Designing a nanobody against YabP

An aspartate on a strand of the sporulation protein YabP, from Fumia xinanensis, offers a negative charge beside a largely hydrophobic surface of strands, loops and helix. This site is the target for a nanobody. All structures and binding effects here come from computation, and none from measurement.

The target sequence, possibly a single domain, is MQEVKSLKLPHNIIMEDRKRLSVSGVQDVDCFDETLVILFTNMGKLTVRGNNLHVNSFNVDDGDFSMEGEIDTLEYSSEEKARGTSFLSKLFK

The starting nanobody is QVQLVETGGGLVQPGGSLRLSCTASGFTISYFFMTWYRQAPGKQRELVAVIASGSGDTNYTDSVRGRFTISRDNTKNMVYLQMNSLKPEDTAVYYCNVLYGRSWGQGTQVTVSS

Modelled complex:
Amino acid sequence: MQEVKSLKLPHNIIMEDRKRLSVSGVQDVDCFDETLVILFTNMGKLTVRGNNLHVNSFNVDDGDFSMEGEIDTLEYSSEEKARGTSFLSKLFK
Amino acid sequence: QVQLVETGGGLVQPGGSLRLSCTASGFTISYFFMTWYRQAPGKQRELVAVIASGSGDTNYTDSVRGRFTISRDNTKNMVYLQMNSLKPEDTAVYYCNVLYGRSWGQGTQVTVSS
């Protein structure tokens, strides 16, 4: 990694009505399907589960992310925070 | 309508280079990890390279590490694979896709032969 652009930005989560989610400090987005979106943030991996989920925007330069849908859960994973490396490696094993 | 079109394949001698391009339409690649896969005759399709959506982090299968480079241009909605030091075992049809994508384009044939 030459430079991590969003590491220095504050990480915030704003959820409105369990329908709109705004997240800052996002480094990467992985949209699995309409029920699962994974955000790789400067504070770790954030898993969003729900229904009819869709991404509105992701600005890679400032790390601002927005999505909509029926949001059921938000879960951080300490495993990704500890290493920050293993997801891409797991794709090949 | 989602579509991925791969171009840039061809016939090349061992040690040669090719650059593959993938044009995506019907969706923006900005929210997706993007990948290249390849399929040799009689074999299953295998993941070759991946690039993250924002950070630009990449990874590769061991047999191509140091020789292939995946890149993306979100403003053009394109993904690339620079292939250097090509070997006969790299001969395959190459496909781009989103990570976890189930719909495939036609691919582009790469043939490495003397």
């Amino acid at each position: 990694m030459q430079e991590v652009k969003s590491l220095k930005l504050p990480h915030n989560i704003i959820m409105e009505d369990r329908k709109r989610l705004s997240v800052s400090g996002v480094q990467d987005v992985d949209c699995f399907d309409e029920t699962l979106v994974i955000l790789f943030t400067n504070m770790g991996k954030l898993t969003v589960r729900g229904n009819n989920l869709h991404v509105n925007s992701f600005n890679v330069d400032d790390g601002d992310f927005s999505m909509e849908g029926e949001i059921d859960t938000l879960e951080y994973s300490s495993e990704e925070k500890a290493r920050g490396t293993s997801f891409l490696s797991k794709l090949f094993k | 309508q989602v579509q991925l079109v791969e171009t840039g394949g061809g016939l090349v001698q061992p040690g040669g280079s090719l650059r593959l391009s993938c044009t995506a339409s019907g969706f923006t690649i900005s929210y997706f990890f993007m990948t290249w896969y390849r399929q040799a005759p009689g074999k299953q399709r295998e993941l070759v390279a991946v690039i993250a959506s924002g950070s630009g982090d990449t990874n590769y299968t061991d047999s191509v590490r140091g020789r292939f480079t995946i890149s993306r241009d979100n403003t053009k909605n394109m993904v690339y694979l620079q292939m250097n030091s090509l070997k006969p075992e790299d001969t395959a049809v190459y496909y781009c896709n989103v990570l976890y994508g189930r719909s495939w384009g036609q691919g582009t044939q790469v043939t490495v032969s003397s």

Numbering runs sequentially along each chain rather than by an antibody scheme. Each candidate is made from, and compared with, the best design so far, called the reference. All edits are in the binder.

What happens with F32V and G54R? Binder F32, in CDR1, rests against target C31, and the backbone of G54, in CDR2, hydrogen-bonds to target D28. The calculation strongly disfavors this candidate. No reliable pose emerges, so neither edit can be singled out.

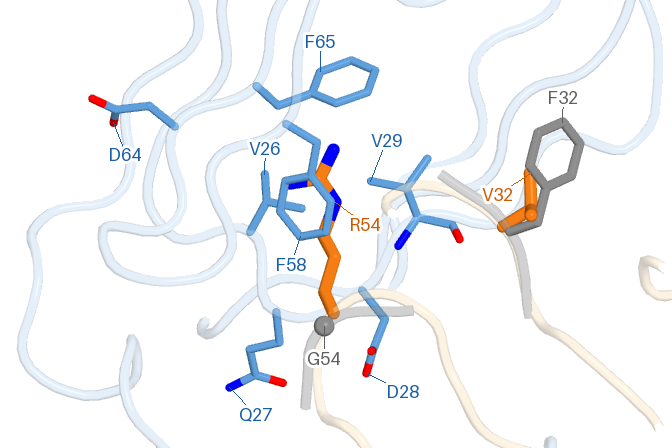
F32V and G54R laid onto the reference pose near target D28, V29 and F58, with old side chains gray, new ones orange and target residues blue. Dashes in these pictures mark polar contacts in a single prediction; some don't hold up in repeat predictions, and the text doesn't count them.

How does F33G fare? The CDR1 ring lies against target D28, V29, D30, F40, F87 and L88. Predicted binding is reduced, and the binder has no convincing placement. Removing the ring probably leaves a gap that nothing else in this design makes up for.

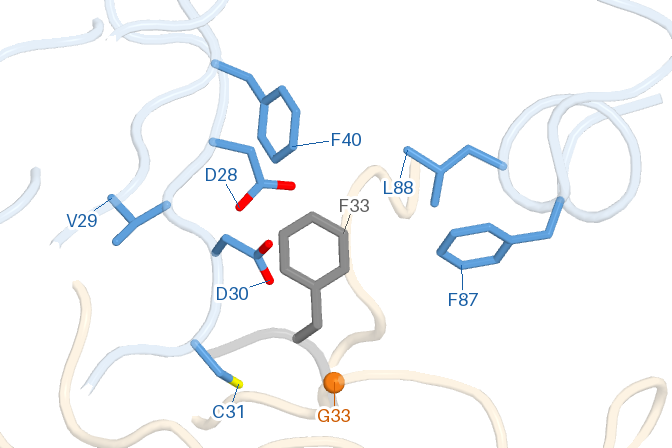
F33G beside target D28, V29, D30, F40, F87 and L88.

What do N59Y and Y100R do together? In CDR2, N59 hydrogen-bonds to the backbone of target L88 and touches L88 and F92. In CDR3, Y100 hydrogen-bonds to target D30 and leans on target F32. Predicted binding is essentially unchanged, so the reference stays. Y59 meets target F87 and L88, and R100 still touches target F32, but both hydrogen bonds disappear, and binder L47 and V50 lose target L91. Gains and losses may cancel.

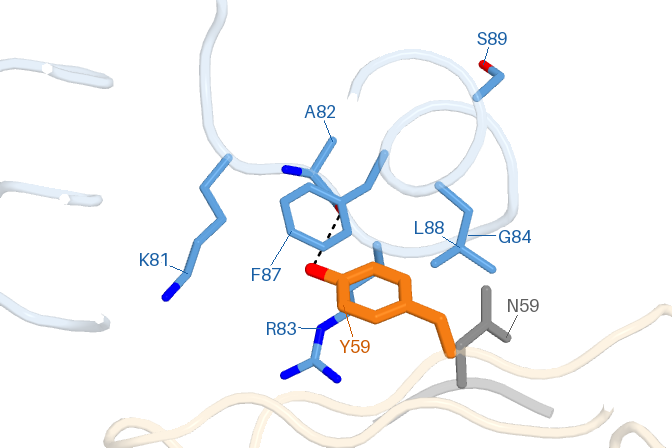
N59Y near target F87, L88 and S89.

What follows from G56R and D57G in CDR2? G56 has no lasting target contact, while D57 sits near the like-charged target D28. The candidate is expected to be a much weaker binder and has no dependable pose. Relieving repulsion seems helpful, but moving a glycine may also alter the loop's shape.

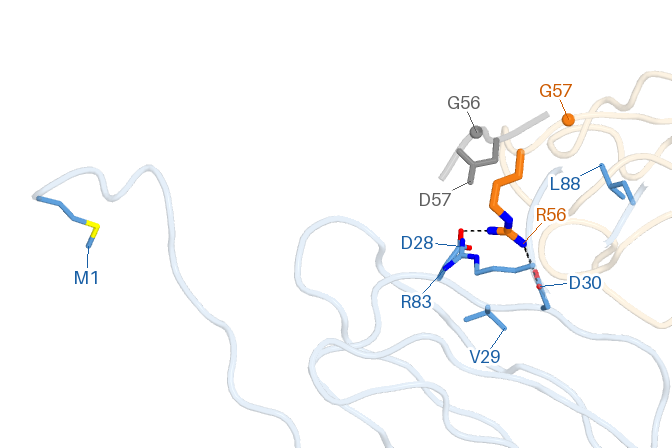
G56R and D57G near target D28, D30 and R83.

How do S30Q and S55E affect the design? S30, in CDR1, makes no consistent contact, whereas S55, in CDR2, hydrogen-bonds to target D28 through backbone and side chain. The pair is predicted to weaken binding sharply, leaving the pose uncertain. Glutamate could repel D28, although its effect is not isolated.

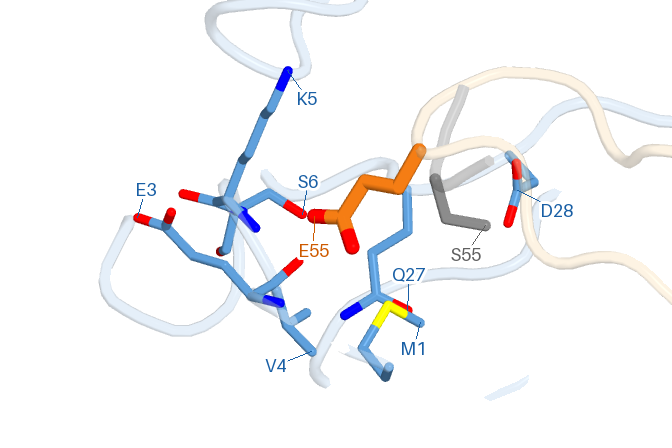
S55E laid onto the reference pose near target K5, Q27 and D28.

What about Y31F, A52F and S53R? Y31, in CDR1, lies on target V55, S57 and F58. In CDR2, A52 grazes target D28, and S53 hydrogen-bonds to D28 and the V29 backbone. These edits are expected to hurt considerably, and no trustworthy complex results. Two bulky replacements may crowd a turn built from small residues.

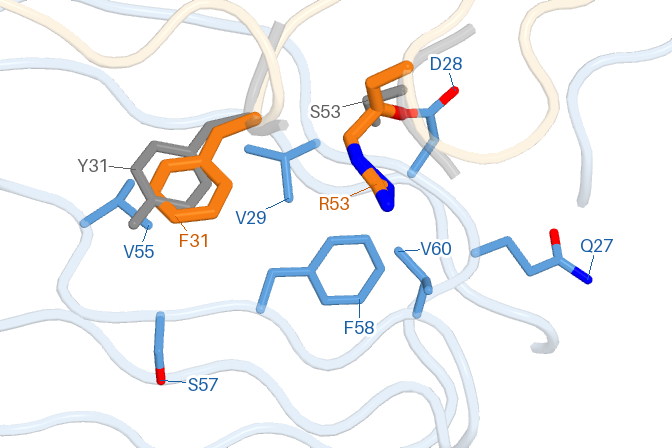
Y31F and S53R near target D28, V29, V55 and F58.

Where do G54W, S55N and L99R lead? G54 and S55 both hydrogen-bond to target D28, and L99, in CDR3, contacts target F87 and L91. Predicted binding is greatly reduced, with no settled pose. A disturbed CDR2 turn or a charge among hydrophobic neighbors could be responsible.

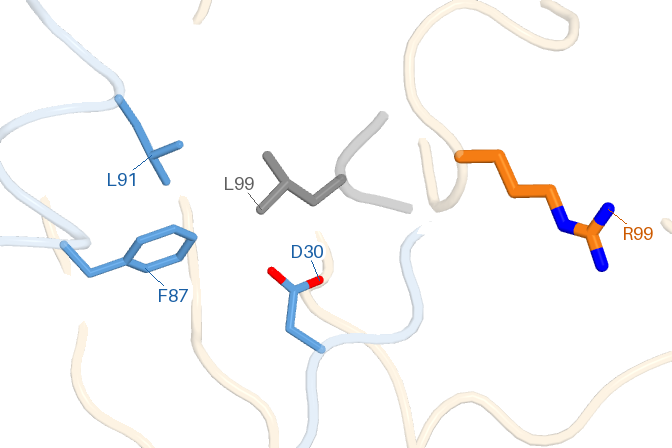
L99R laid onto the reference pose near target D30, F87 and L91.

What results from combining Y31R, F33G and G54R? Y31 touches target V55, S57 and F58, F33 covers the patch around target V29 and F40, and G54 bonds to target D28. This candidate is expected to be a stronger binder and becomes the reference.

The pose shifts, and both arginines form salt bridges with target D28. R31 also contacts target F58 and V60, while R54 hydrogen-bonds to Q27 and lies against F40. The backbones of R31 and G33 pair with that of target V29, and G33 also bonds to D30. Binder F32 moves from target C31 to V29 and F58. Losing the ring at 33 plausibly lets CDR1 approach the strand while the arginines complement its charge. Since F33G alone is disfavored, the gain appears to depend on the combination.

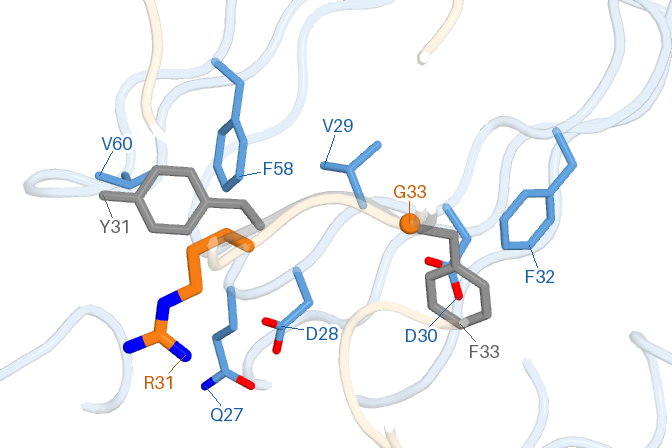
Y31R and F33G near target D28, V29, D30 and F58, with the old binder laid onto the new pose.

How does the design respond to F32Y, A52Q and R54G? Binder F32 sits on target V29 and F58, A52 touches target L88, and R54 engages Q27, D28 and F40. The calculation heavily disfavors the set and finds no credible pose. A salt bridge is removed and polar groups are placed at hydrophobic contacts, and either could matter.

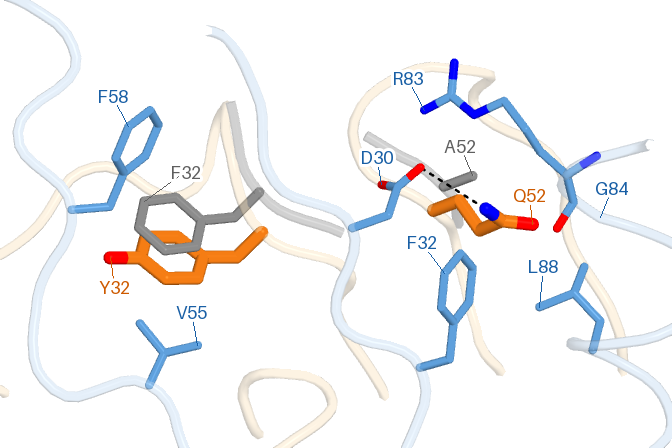
F32Y and A52Q near target V55, F58 and L88.

What is the effect of R31Y, G33H and Y100F? R31 forms a salt bridge with target D28, G33 bonds to V29 and D30, and Y100 lies along target V55 to S57, bonding to the F58 backbone. Much weaker binding is predicted, without a clear pose. Possible causes include the lost charge, a ring obstructing the strand pairing, and the missing tyrosine hydroxyl.

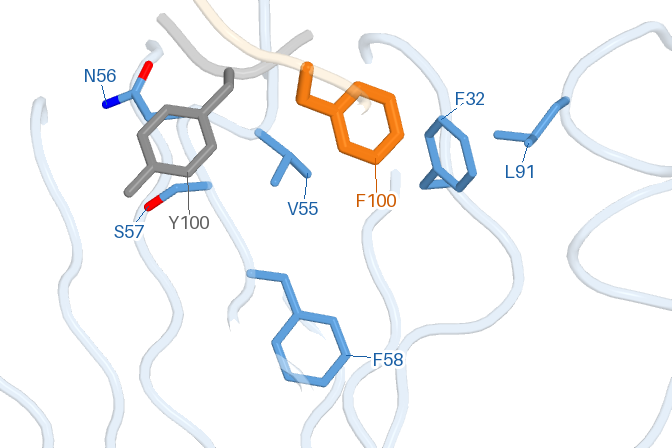
Y100F near target V55, N56, S57 and F58.

What comes of F32P and S53P? Binder F32 contacts target V29 and F58, and S53 now hydrogen-bonds to target D30 through backbone and side chain. The prolines are expected to hurt badly, and the placement is unresolved. Proline restricts the backbone and lacks an amide hydrogen, which probably suits these hydrogen-bonded loops poorly.

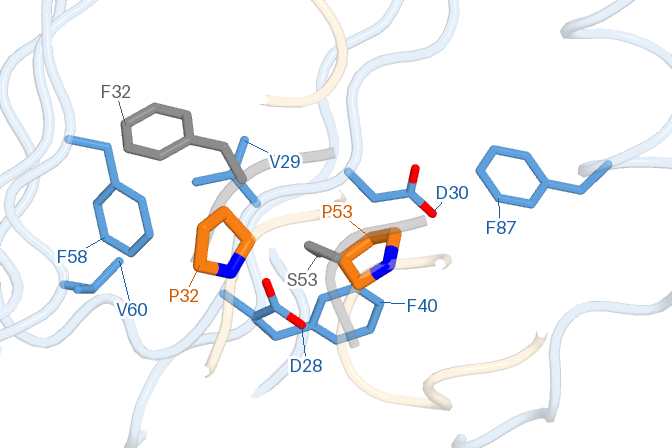
F32P and S53P near target V29, D30 and F58.

What does G101I do in CDR3? The glycine shares a backbone hydrogen bond with target V55. Predicted binding is improved, and the edit is carried forward. I101 itself has no persistent target contact. Elsewhere, binder F32 gains target V60, binder T35 gains target F32, and L99 trades target C31 for V29, while R31 loses its packing against D28 and F58. The benefit may be indirect, through reshaping CDR3.

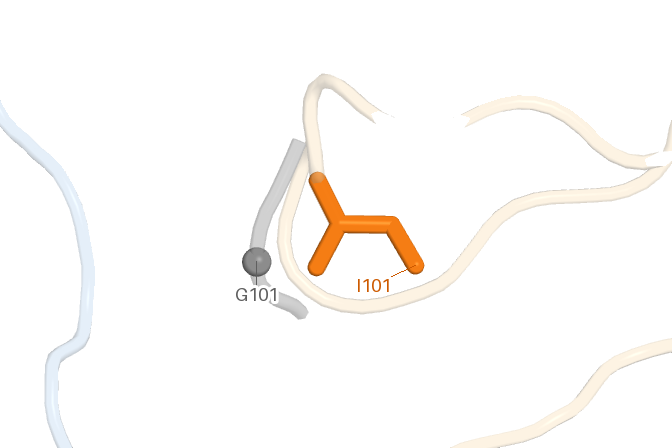
G101I, with the old binder laid onto the new pose and no target residue close enough to draw.

How does F32W compare? The binder's phenylalanine rests among target V29, F58 and V60. This single edit is predicted to weaken binding greatly. Tryptophan keeps V29 and F58 and exchanges V60 for V55, but L99 loses target V29 and V55, and Y100 loses a backbone bond to target C31. The larger ring seems to displace CDR3.

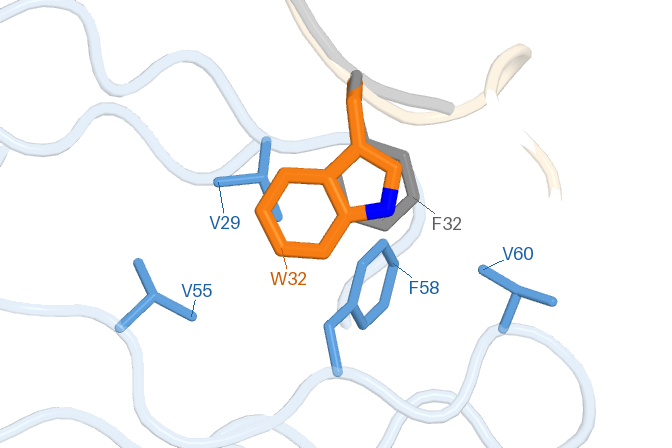
F32W among target V29, V55, F58 and V60.

What happens with R31Y, G33F and R54G? R31 and G33 pair with the target V29 backbone, and R54 now forms salt bridges with target D28 and E79. The candidate is expected to be a far weaker binder, with no reliable pose. These edits restore the starting residues while keeping I101, suggesting that isoleucine cannot stand in for the arginines and glycine.

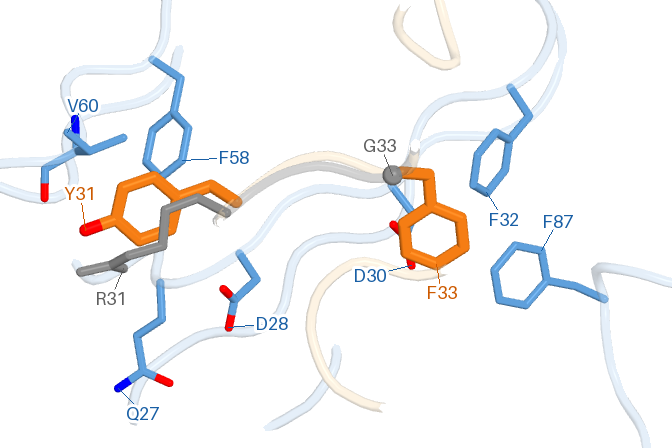
R31Y and G33F laid onto the reference pose near target D28, D30 and F58.

How do F32V and R102D fare? Binder F32 touches target V29, F58 and V60, and R102, in CDR3, only brushes target N52 and H54. The calculation favors this candidate, which becomes the reference. V32 retains only F58, and D102 makes no regular contact. R31 gives up a bond to the target Q27 backbone but regains F58 and its D28 salt bridge. Valine may give R31 room, though the two edits cannot be separated. F32V also appears in the disfavored first candidate, so context probably matters.

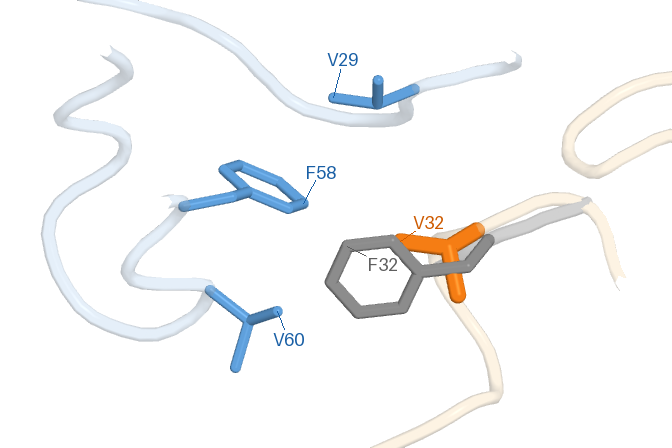
F32V beside target V29, F58 and V60.

What do S53A, Y100G and D102N change? S53 hydrogen-bonds to target D30, Y100 lies along target C31 to E34 with a backbone bond to C31, and D102 has no stable contact. Predicted binding is reduced, and the reference stands. A53 keeps only the backbone bond, G100 scarcely reaches C31, and N102 remains unengaged. The lost hydroxyl and aromatic surface are the likely costs.

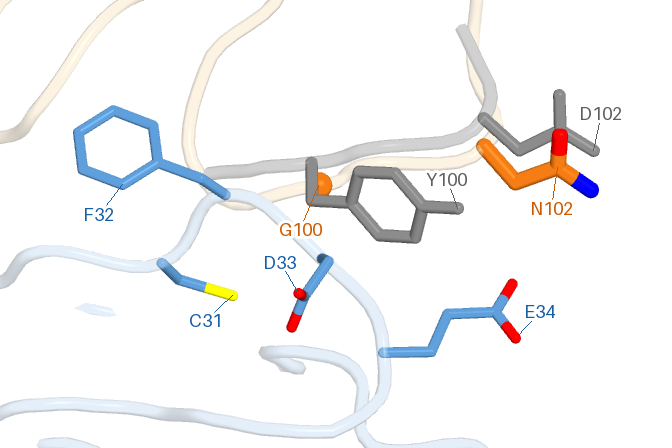
Y100G and D102N, with target C31, F32, D33 and E34.

The best design overall carries Y31R, F32V, G33F's reverse F33G, G54R, G101I and R102D. It is predicted to bind far better than the start, with moderate confidence in the interface.

Its sequence is QVQLVETGGGLVQPGGSLRLSCTASGFTISRVGMTWYRQAPGKQRELVAVIASRSGDTNYTDSVRGRFTISRDNTKNMVYLQMNSLKPEDTAVYYCNVLYIDSWGQGTQVTVSS

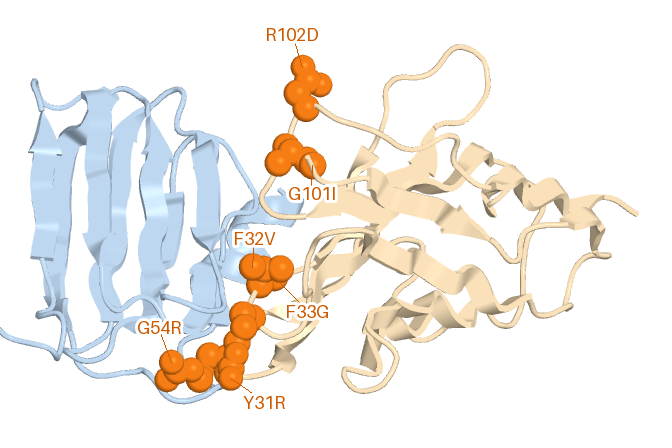
The final complex, with the target pale blue, the binder pale orange and side chains that differ from the start as orange spheres.

The predictions favor arginines at binder positions 31 and 54 around target D28, together with glycine at 33, whose backbone meets V29 and D30. They favor a modest hydrophobic residue at 32 against target F58, and isoleucine at 101, apparently for loop shape. The preferred design keeps serine at 53 for target D30, leucine at 99 for V29 and V55, and tyrosine at 100 along the C31 to E34 loop. Binder L47, V50, N59 and T61 cover the hydrophobic helix face formed by target L88, L91 and F92.

The calculations argue against tryptophan at 32 and against glycine at 33 without its accompanying arginines. With less certainty, because the edits come in groups, they also disfavor removing those arginines, returning a ring to 33, placing prolines at 32 and 53, and stripping the side chain from 100.